Scientist: The site on this putative acetyltransferase mixes small hydrophobic side chains with exposed acids and bases. How can a minibinder cover the greasy patches while accommodating the charges?

The target: MAIVVNMPRERSNFTIRDTNVRDAAAVAEVVDAAFEPLRTIYQPTRQTIERQAIHRNHRNRLIGEADGRMAGTVQYDVHPDRLHAMGLAIHPDYQRMGLARLLLQSIEDRARLTGRPLVVLNTIEETGNVPIFEKLGFQVVSRVVATWCVSTLHSAVHDVTLQRNVS

The starting binder: MLDLSNEEFLALLEEKAEEAKENGDIEEFAAAAFTILYYAQYKPGLSEEEKKKIREKVREDFEELE

Modelled complex:
């Protein structure tokens, strides 16, 4: 993903919806395209892939669409005190058009409606995404050596936790 | 802990997907399909064309379950 602030170059009319069971292939295509440039920076360990694969992830997912085409996706876990966003992916054709902001705002809206005070997310610092999330109103709350992934470029990469208060 | 090779793990996932299809269980099929496609993104040696074929197979299988 580019390190550019998520400001629109040209707006598309995005709609946000919950995923359905038939989204699997479209989600995989969007996620694969969005994360392809990051694979030289980090990849999940096999143990992490297997652990995450056991969890059913066709639920608790939002889809961003433009003109009937899937443009982006984010998963989330529900905790007593937060929604934890994961796997935020914007297809390269739709980046820098404000979709990441809309998806994260939709997660915040769900947190507000259910009384949760925080939205939390993680990113690998070496991808350059921390400033992007800071521009979206998130604050860094921890930075640790990532144990769930490996890198061919770095001896270690850092897992940064960011959070935003729900207003 | 199970110590499966990458090929053994993928085969297990594909078996679960096939069982779900035989049972007409679209929710179980979807869970298996999401898992297969997630794993395929990180499997070493899998070409972009092979990943595309896996996605196309999943789409075809969903049509079969309608």
């Amino acid at each position: 993903m580019a390190i550019v602030v998520n400001m629109p170059r040209e707006r598309s009319n995005f709609t946000i919806r919950d995923t359905n069971v038939r989204d699997a292939a479209a989600v995989a295509e969007v996620v694969d395209a969005a994360f392809e440039p990051l694979r030289t920076i980090y990849q999940p360990t096999r143990q992490t892939i297997e652990r995450q694969a056991i969890h059913r992830n066709h639920r608790n997912r939002l889809i961003g669409e433009a003109d009937g085409r899937m443009a982006g996706t984010v998963q989330y876990d529900v905790h007593p005190d937060r929604l934890h966003a994961m796997g935020l992916a914007i297809h390269p054709d739709y980046q820098r058009m404000g979709l990441a902001r809309l998806l994260l705002q939709s997660i915040e809206d769900r947190a507000r409606l259910t009384g949760r005070p925080l939205v939390v997310l993680n990113t690998i610092e070496e991808t350059g995404n921390v400033p992007i999330f800071e521009k979206l109103g998130f604050q860094v709350v921890s930075r640790v050596v990532a144990t769930w992934c490996v890198s061919t470029l770095h001896s270690a990469v850092h897992d940064v936790t960011l959070q935003r208060n729900v207003s | 802990m199970l110590d499966l090779s990458n090929e053994e793990f993928l085969a297990l996932l594909e078996e679960k997907a096939e069982e779900a299809k035989e049972n007409g269980d679209i929710e179980e099929f979807a869970a298996a399909a999401f898992t297969i496609l997630y794993y395929a993104q990180y499997k070493p040696g899998l070409s972009e064309e092979e990943k595309k074929k896996i996605r196309e197979k999943v789409r075809e299988d969903f049509e079969e379950l309608e």

Colleague: All structures and outcomes here are computed, with effects judged by comparing modelled interfaces, and none is measured. Each mutant is compared with the parent, the best design so far. Replaced residues are the binder's, and their contact partners are the target's.

Scientist: Take A31N+K51I. A31 grazes target R56, while K51 forms a salt bridge with D32 near the like-charged R39.

Colleague: It is expected to be a weaker binder. N31 meets N57 and hydrogen-bonds to H58, but I51 has no lasting partner. Losing the lysine's bridge may be the cost, although binder R55 picks up D32.

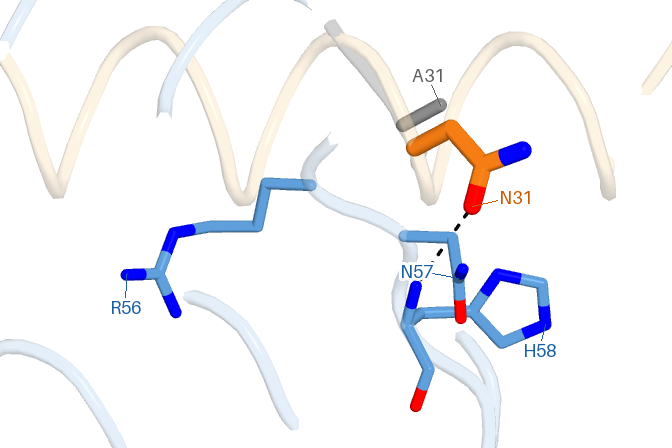
A31N beside R56, N57 and H58, with the old side chain gray, the new one orange and target residues blue. The close-ups each come from a single predicted structure, whose polar contacts are dashed; only those that persist from model to model count as bonds in the text.

Scientist: And Q41D+E66D? Q41, in helix 2, touches V31 and D32 and hydrogen-bonds to A28's backbone. Terminal E66 lies against R22, pairing charges.

Colleague: By the model, this is less likely to bind. D66 keeps the salt bridge, but D41 loses the hydrogen bond and probably repels D32.

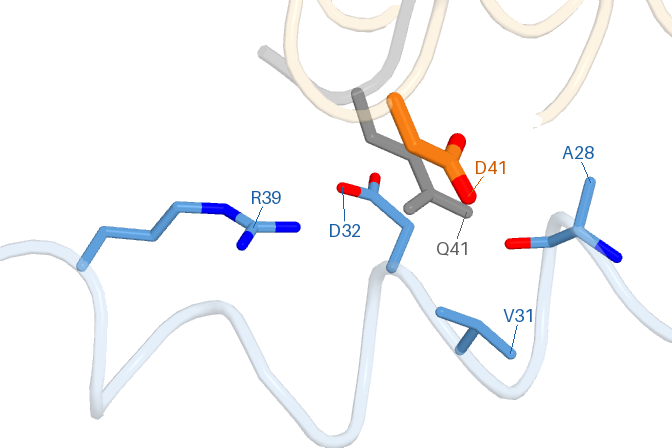
Q41D with target A28, V31, D32 and R39.

Scientist: What about R55K+F62M, in helix 3? R55 lies along A25, A28 and E29. F62 covers V21 and R22, its backbone hydrogen-bonding to R22.

Colleague: Expect a much weaker binder. K55 bridges E29 and D32 but leaves the alanines, M62 only skims its partners, and binder K51 loses D32. The new bridges apparently cannot offset those losses.

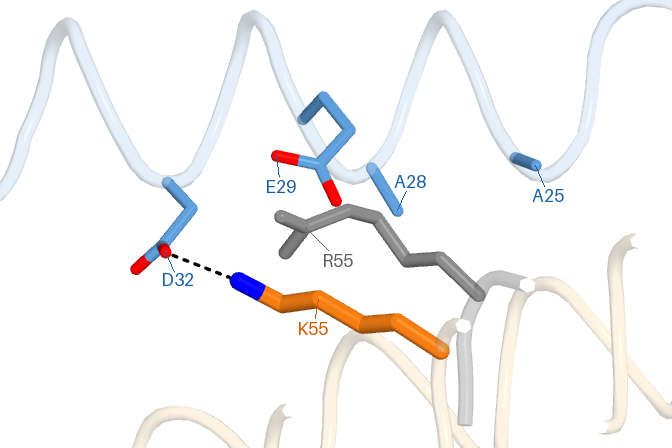
R55K with target A25, A28, E29 and D32.

Scientist: Consider F34Y+Y39H+F62Y. F34 sits among D23, A24, V27, N57 and H58, Y39 touches I49, and F62 covers V21 and R22.

Colleague: This is expected to be a stronger binder and becomes the parent. Y34 keeps most contacts and H39 leaves I49. Y62 adds A24 and a hydrogen bond to V21's backbone, which may help, though no replacement is isolated.

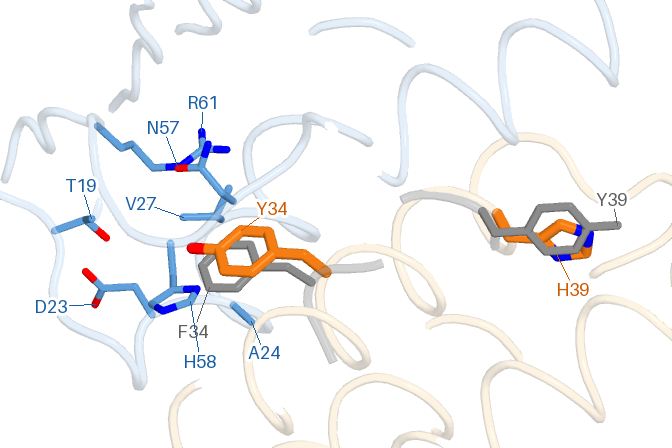
F34Y and Y39H with target A24, V27, N57 and H58.

Scientist: How does N6T+Y42H+R55Y fare? N6 brushes R46, Y42 rests on R39, P44 and I49, and R55 spans A25, A28 and E29.

Colleague: It is far less likely to bind, by the model, which cannot place it reliably. Without dependable contacts, the cause stays open.

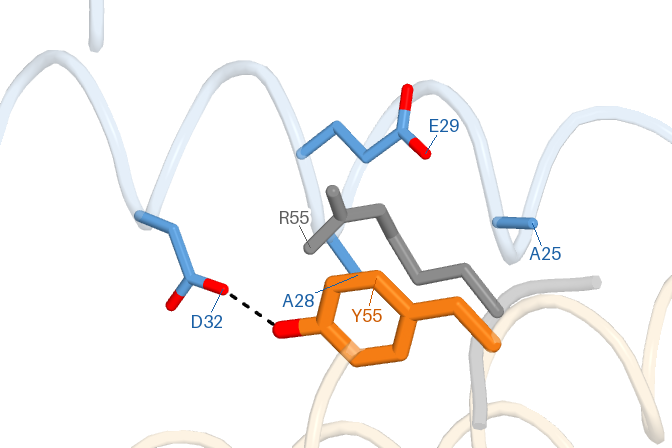
R55Y with target A25, A28, E29 and D32.

Scientist: Then E48N+E66Y? E48 sits near the acids D32 and E36, and E66 only grazes R22 in this parent.

Colleague: A much weaker binder is expected. N48 escapes the repulsion and Y66 leans on R22, but binder I26 and Y62 each lose an interaction with that arginine. Disturbing this end may outweigh the relief.

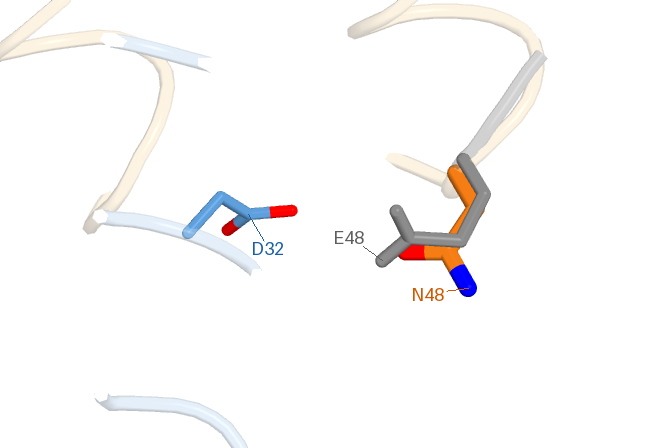
E48N with target D32.

Scientist: Take Y34E+R55K. Y34 nestles among A24, V27, N57 and H58, and R55 follows the helix bearing A25.

Colleague: The model makes this far less likely to bind and finds no trustworthy arrangement. An acid may suit that partly hydrophobic site poorly, but K55 could also be responsible.

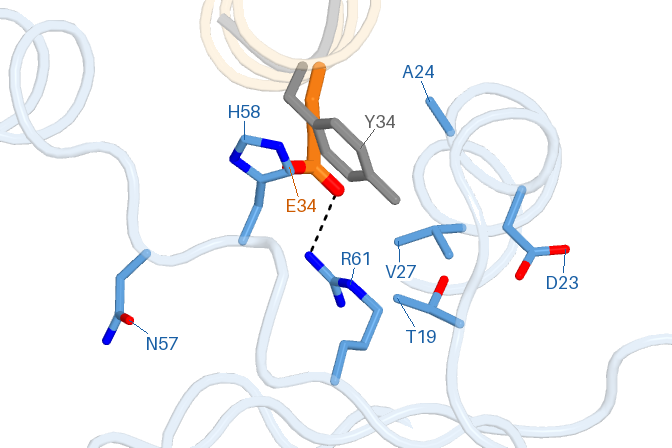
Y34E with target A24, V27, N57 and H58.

Scientist: What of K51H+R59V? K51 pairs with D32, while binder R59 touches A25 and pairs with E29.

Colleague: It is expected to be a much weaker binder. H51 finds no stable partner and V59 hardly reaches A25. Removing two bridges to this acidic helix plausibly explains it.

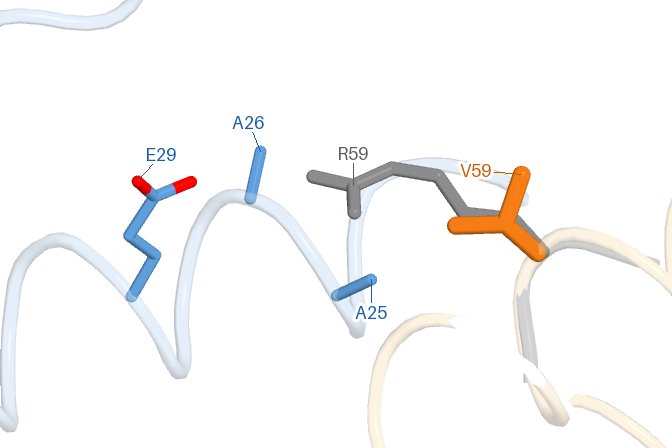
R59V with target A25, A26 and E29.

Scientist: And Q41I+E48R? Q41 now touches just D32, and E48 still faces D32 and E36.

Colleague: This is more likely to bind, by the model, and both replacements carry forward. I41 fits against A28, V31 and D32, while R48 turns repulsion into a salt bridge with E36. Either could account for the gain.

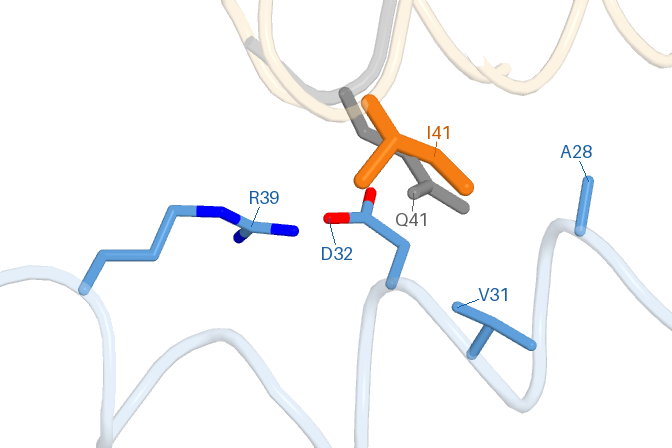
Q41I with target A28, V31, D32 and R39.

Scientist: Consider F9Y+A31E. F9, in helix 1, skims E50, and A31 skims H58.

Colleague: It is about equally likely to bind, by the model, so the parent stays. Y9 settles against E50 and E31 bridges target R59, but binder Y38 loses a hydrogen bond to R61, perhaps cancelling the benefit.

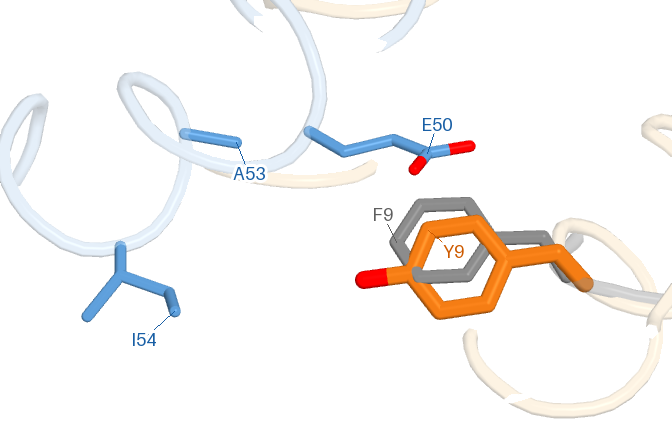
F9Y with target E50, A53 and I54.

Scientist: How about D61L+Y62I? D61 has no regular partner. Y62 covers V21, R22 and A24, with two hydrogen bonds.

Colleague: It is expected to be a stronger binder and is the new parent. Yet L61 makes no lasting contact and I62 keeps only R22, so local contacts don't explain it. Elsewhere, binder L2 gains R46 and I49, and binder D3 bridges R46, which may contribute.

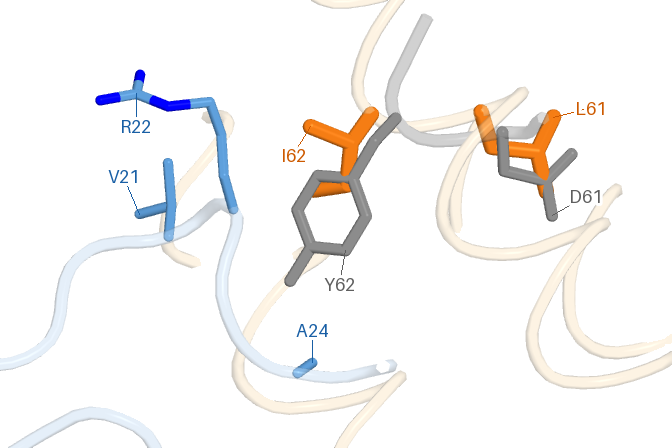
Y62I and D61L with target V21, R22 and A24.

Scientist: Take A31Y+I41L+R55V. A31 brushes H58, I41 touches A28, V31 and D32, and R55 spans A25, A28 and E29.

Colleague: By the model, it is less likely to bind. Y31 reaches N57, but L41 loses V31, V55 loses A28, and binder T35 loses its hydrogen bond to A53. Thinner hydrophobic coverage is one possible cause.

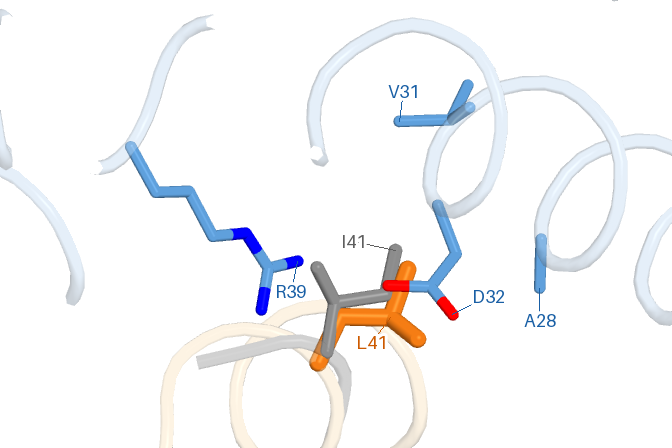
I41L with target A28, V31, D32 and R39.

Scientist: And I26Y+E66W? I26 rests on V21, and E66 forms a salt bridge with R22.

Colleague: Expect a far weaker binder. Y26 drifts off the target, and W66 covers V21 and R22 without a charge pair. Aromatic bulk seems a poor substitute for those contacts.

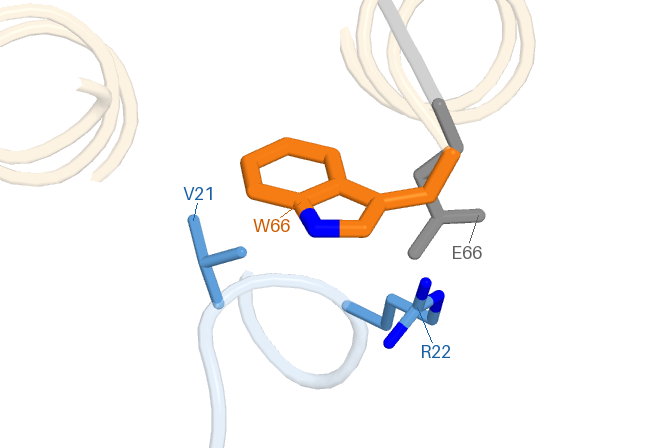
E66W with target V21 and R22.

Scientist: What about Y42R+K51M+V58P? Y42 covers P44 and I49, K51 bridges D32, and V58 touches A25.

Colleague: It is much less likely to bind, by the model, and its placement is uncertain. Proline could disrupt helix 3, though losing the ring or the bridge might also matter.

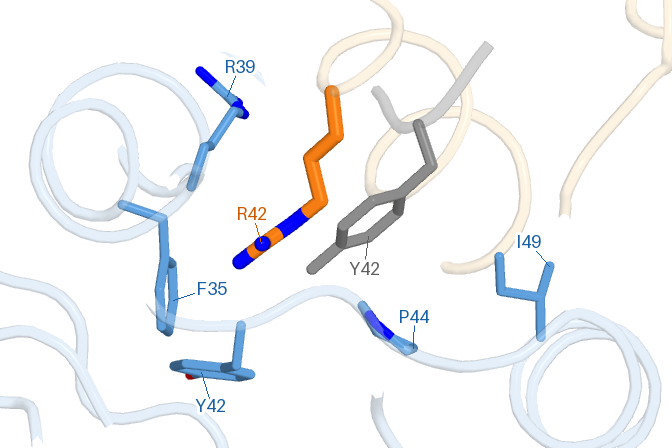
Y42R with target F35, R39, P44 and I49.

Scientist: Then L2P+A30V? L2 lies against R46 and I49, and A30 against V21 and H58.

Colleague: The expectation is an equally strong binder, so neither is kept. V30 retains both partners, suggesting room for a slightly larger group. P2 mostly withdraws and binder D3 loses its bridge, while binder M1 gains a backbone hydrogen bond to E50.

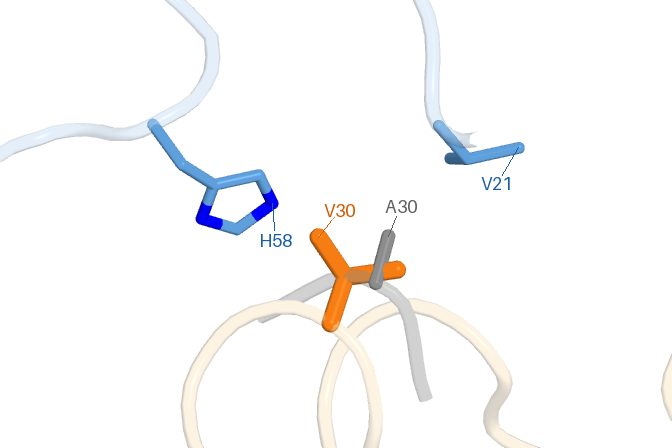
A30V with target V21 and H58.

Scientist: Consider T35D+Y38Q. T35 hydrogen-bonds to A53's backbone. Y38 touches I49, Q52, A53 and R56, hydrogen-bonding to Q52.

Colleague: By the model, it is about as likely to bind, and the parent stands. D35 keeps A53, Q38 keeps A53 and R56, and binder H39 reaches I49. Both hydrogen bonds vanish, so they seem dispensable here.

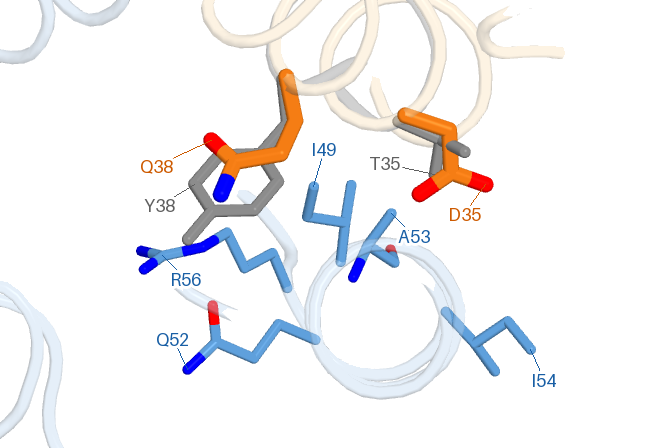
Y38Q and T35D with target I49, Q52, A53 and R56.

Scientist: How does Y34R+R55S+V58E do? Y34 touches A24, V27 and the R56 to H58 loop, R55 spans A25, A28 and E29, and V58 meets A25.

Colleague: It is expected to be neither stronger nor weaker, leaving the parent unchanged. R34 hydrogen-bonds to N57 and S55 to E29, while E58 skims A24 and A25. The polar bonds may compensate for lost packing.

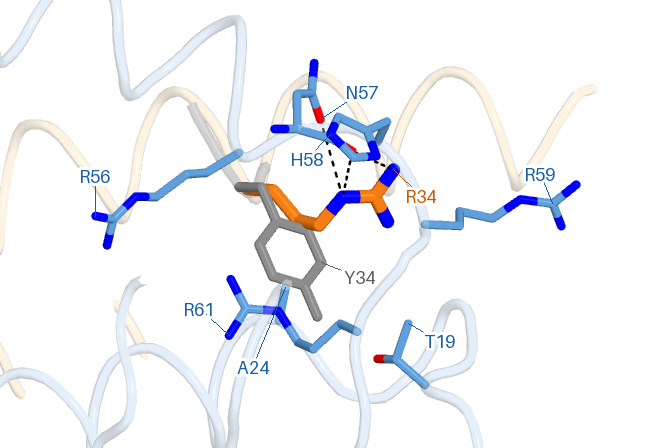
Y34R with target A24, R56, N57 and H58.

Scientist: And A31E+I41Q+I62A? A31 grazes H58, I41 covers A28, V31 and D32, and I62 touches R22.

Colleague: This is less likely to bind, by the model. E31 again bridges target R59, but Q41 keeps only a backbone hydrogen bond to R39, and A62 loses touch. Since A31E was tolerated alongside F9Y, the lost isoleucines are likelier causes.

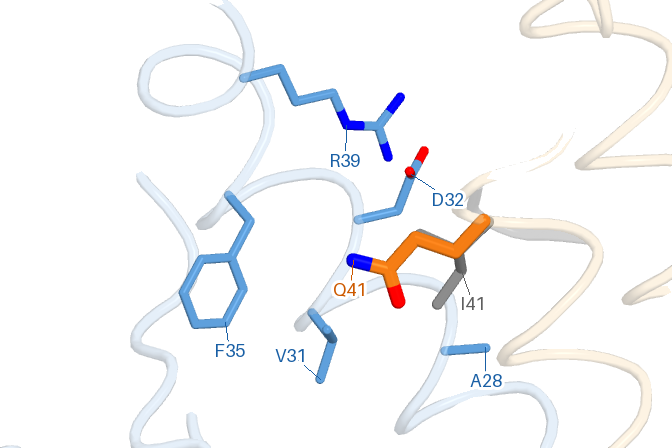
I41Q with target A28, V31, D32 and R39.

Scientist: Which design is best overall?

Colleague: The parent carrying F34Y+Y39H+Q41I+E48R+D61L+F62I. It has a confidently predicted interface and is expected to be a far stronger binder than the start.

Its sequence: MLDLSNEEFLALLEEKAEEAKENGDIEEFAAAAYTILYHAIYKPGLSREEKKKIREKVRELIEELE

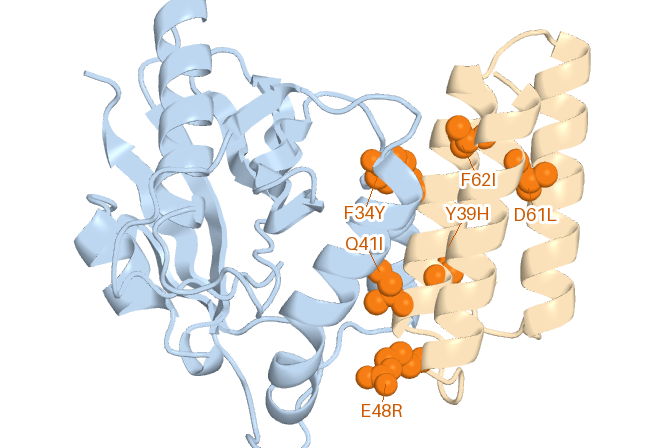
The final complex, with the target pale blue, the binder pale orange and side chains differing from the start as orange spheres.

Scientist: What does this target want from a binder?

Colleague: The predictions favor hydrophobic coverage by binder helix 2: I26 at target V21, L37 at A24 and A28, I41 at A28 and V31, and Y42 at P44 and I49. They also favor complementary charges, with binder K51 facing D32, R48 and R59 near the acidic helix, and E66 facing R22. Binder Y34, Y38 and R55 make broad contacts but tolerate some polar substitutes, and position 62 accepts tyrosine or isoleucine.

Most replacements come in groups, so individual blame is tentative. Still, the predictions argue against acids at binder positions 34 and 41, aromatics at 26 and 66, proline within helix 3, and removing the positive charge at 51.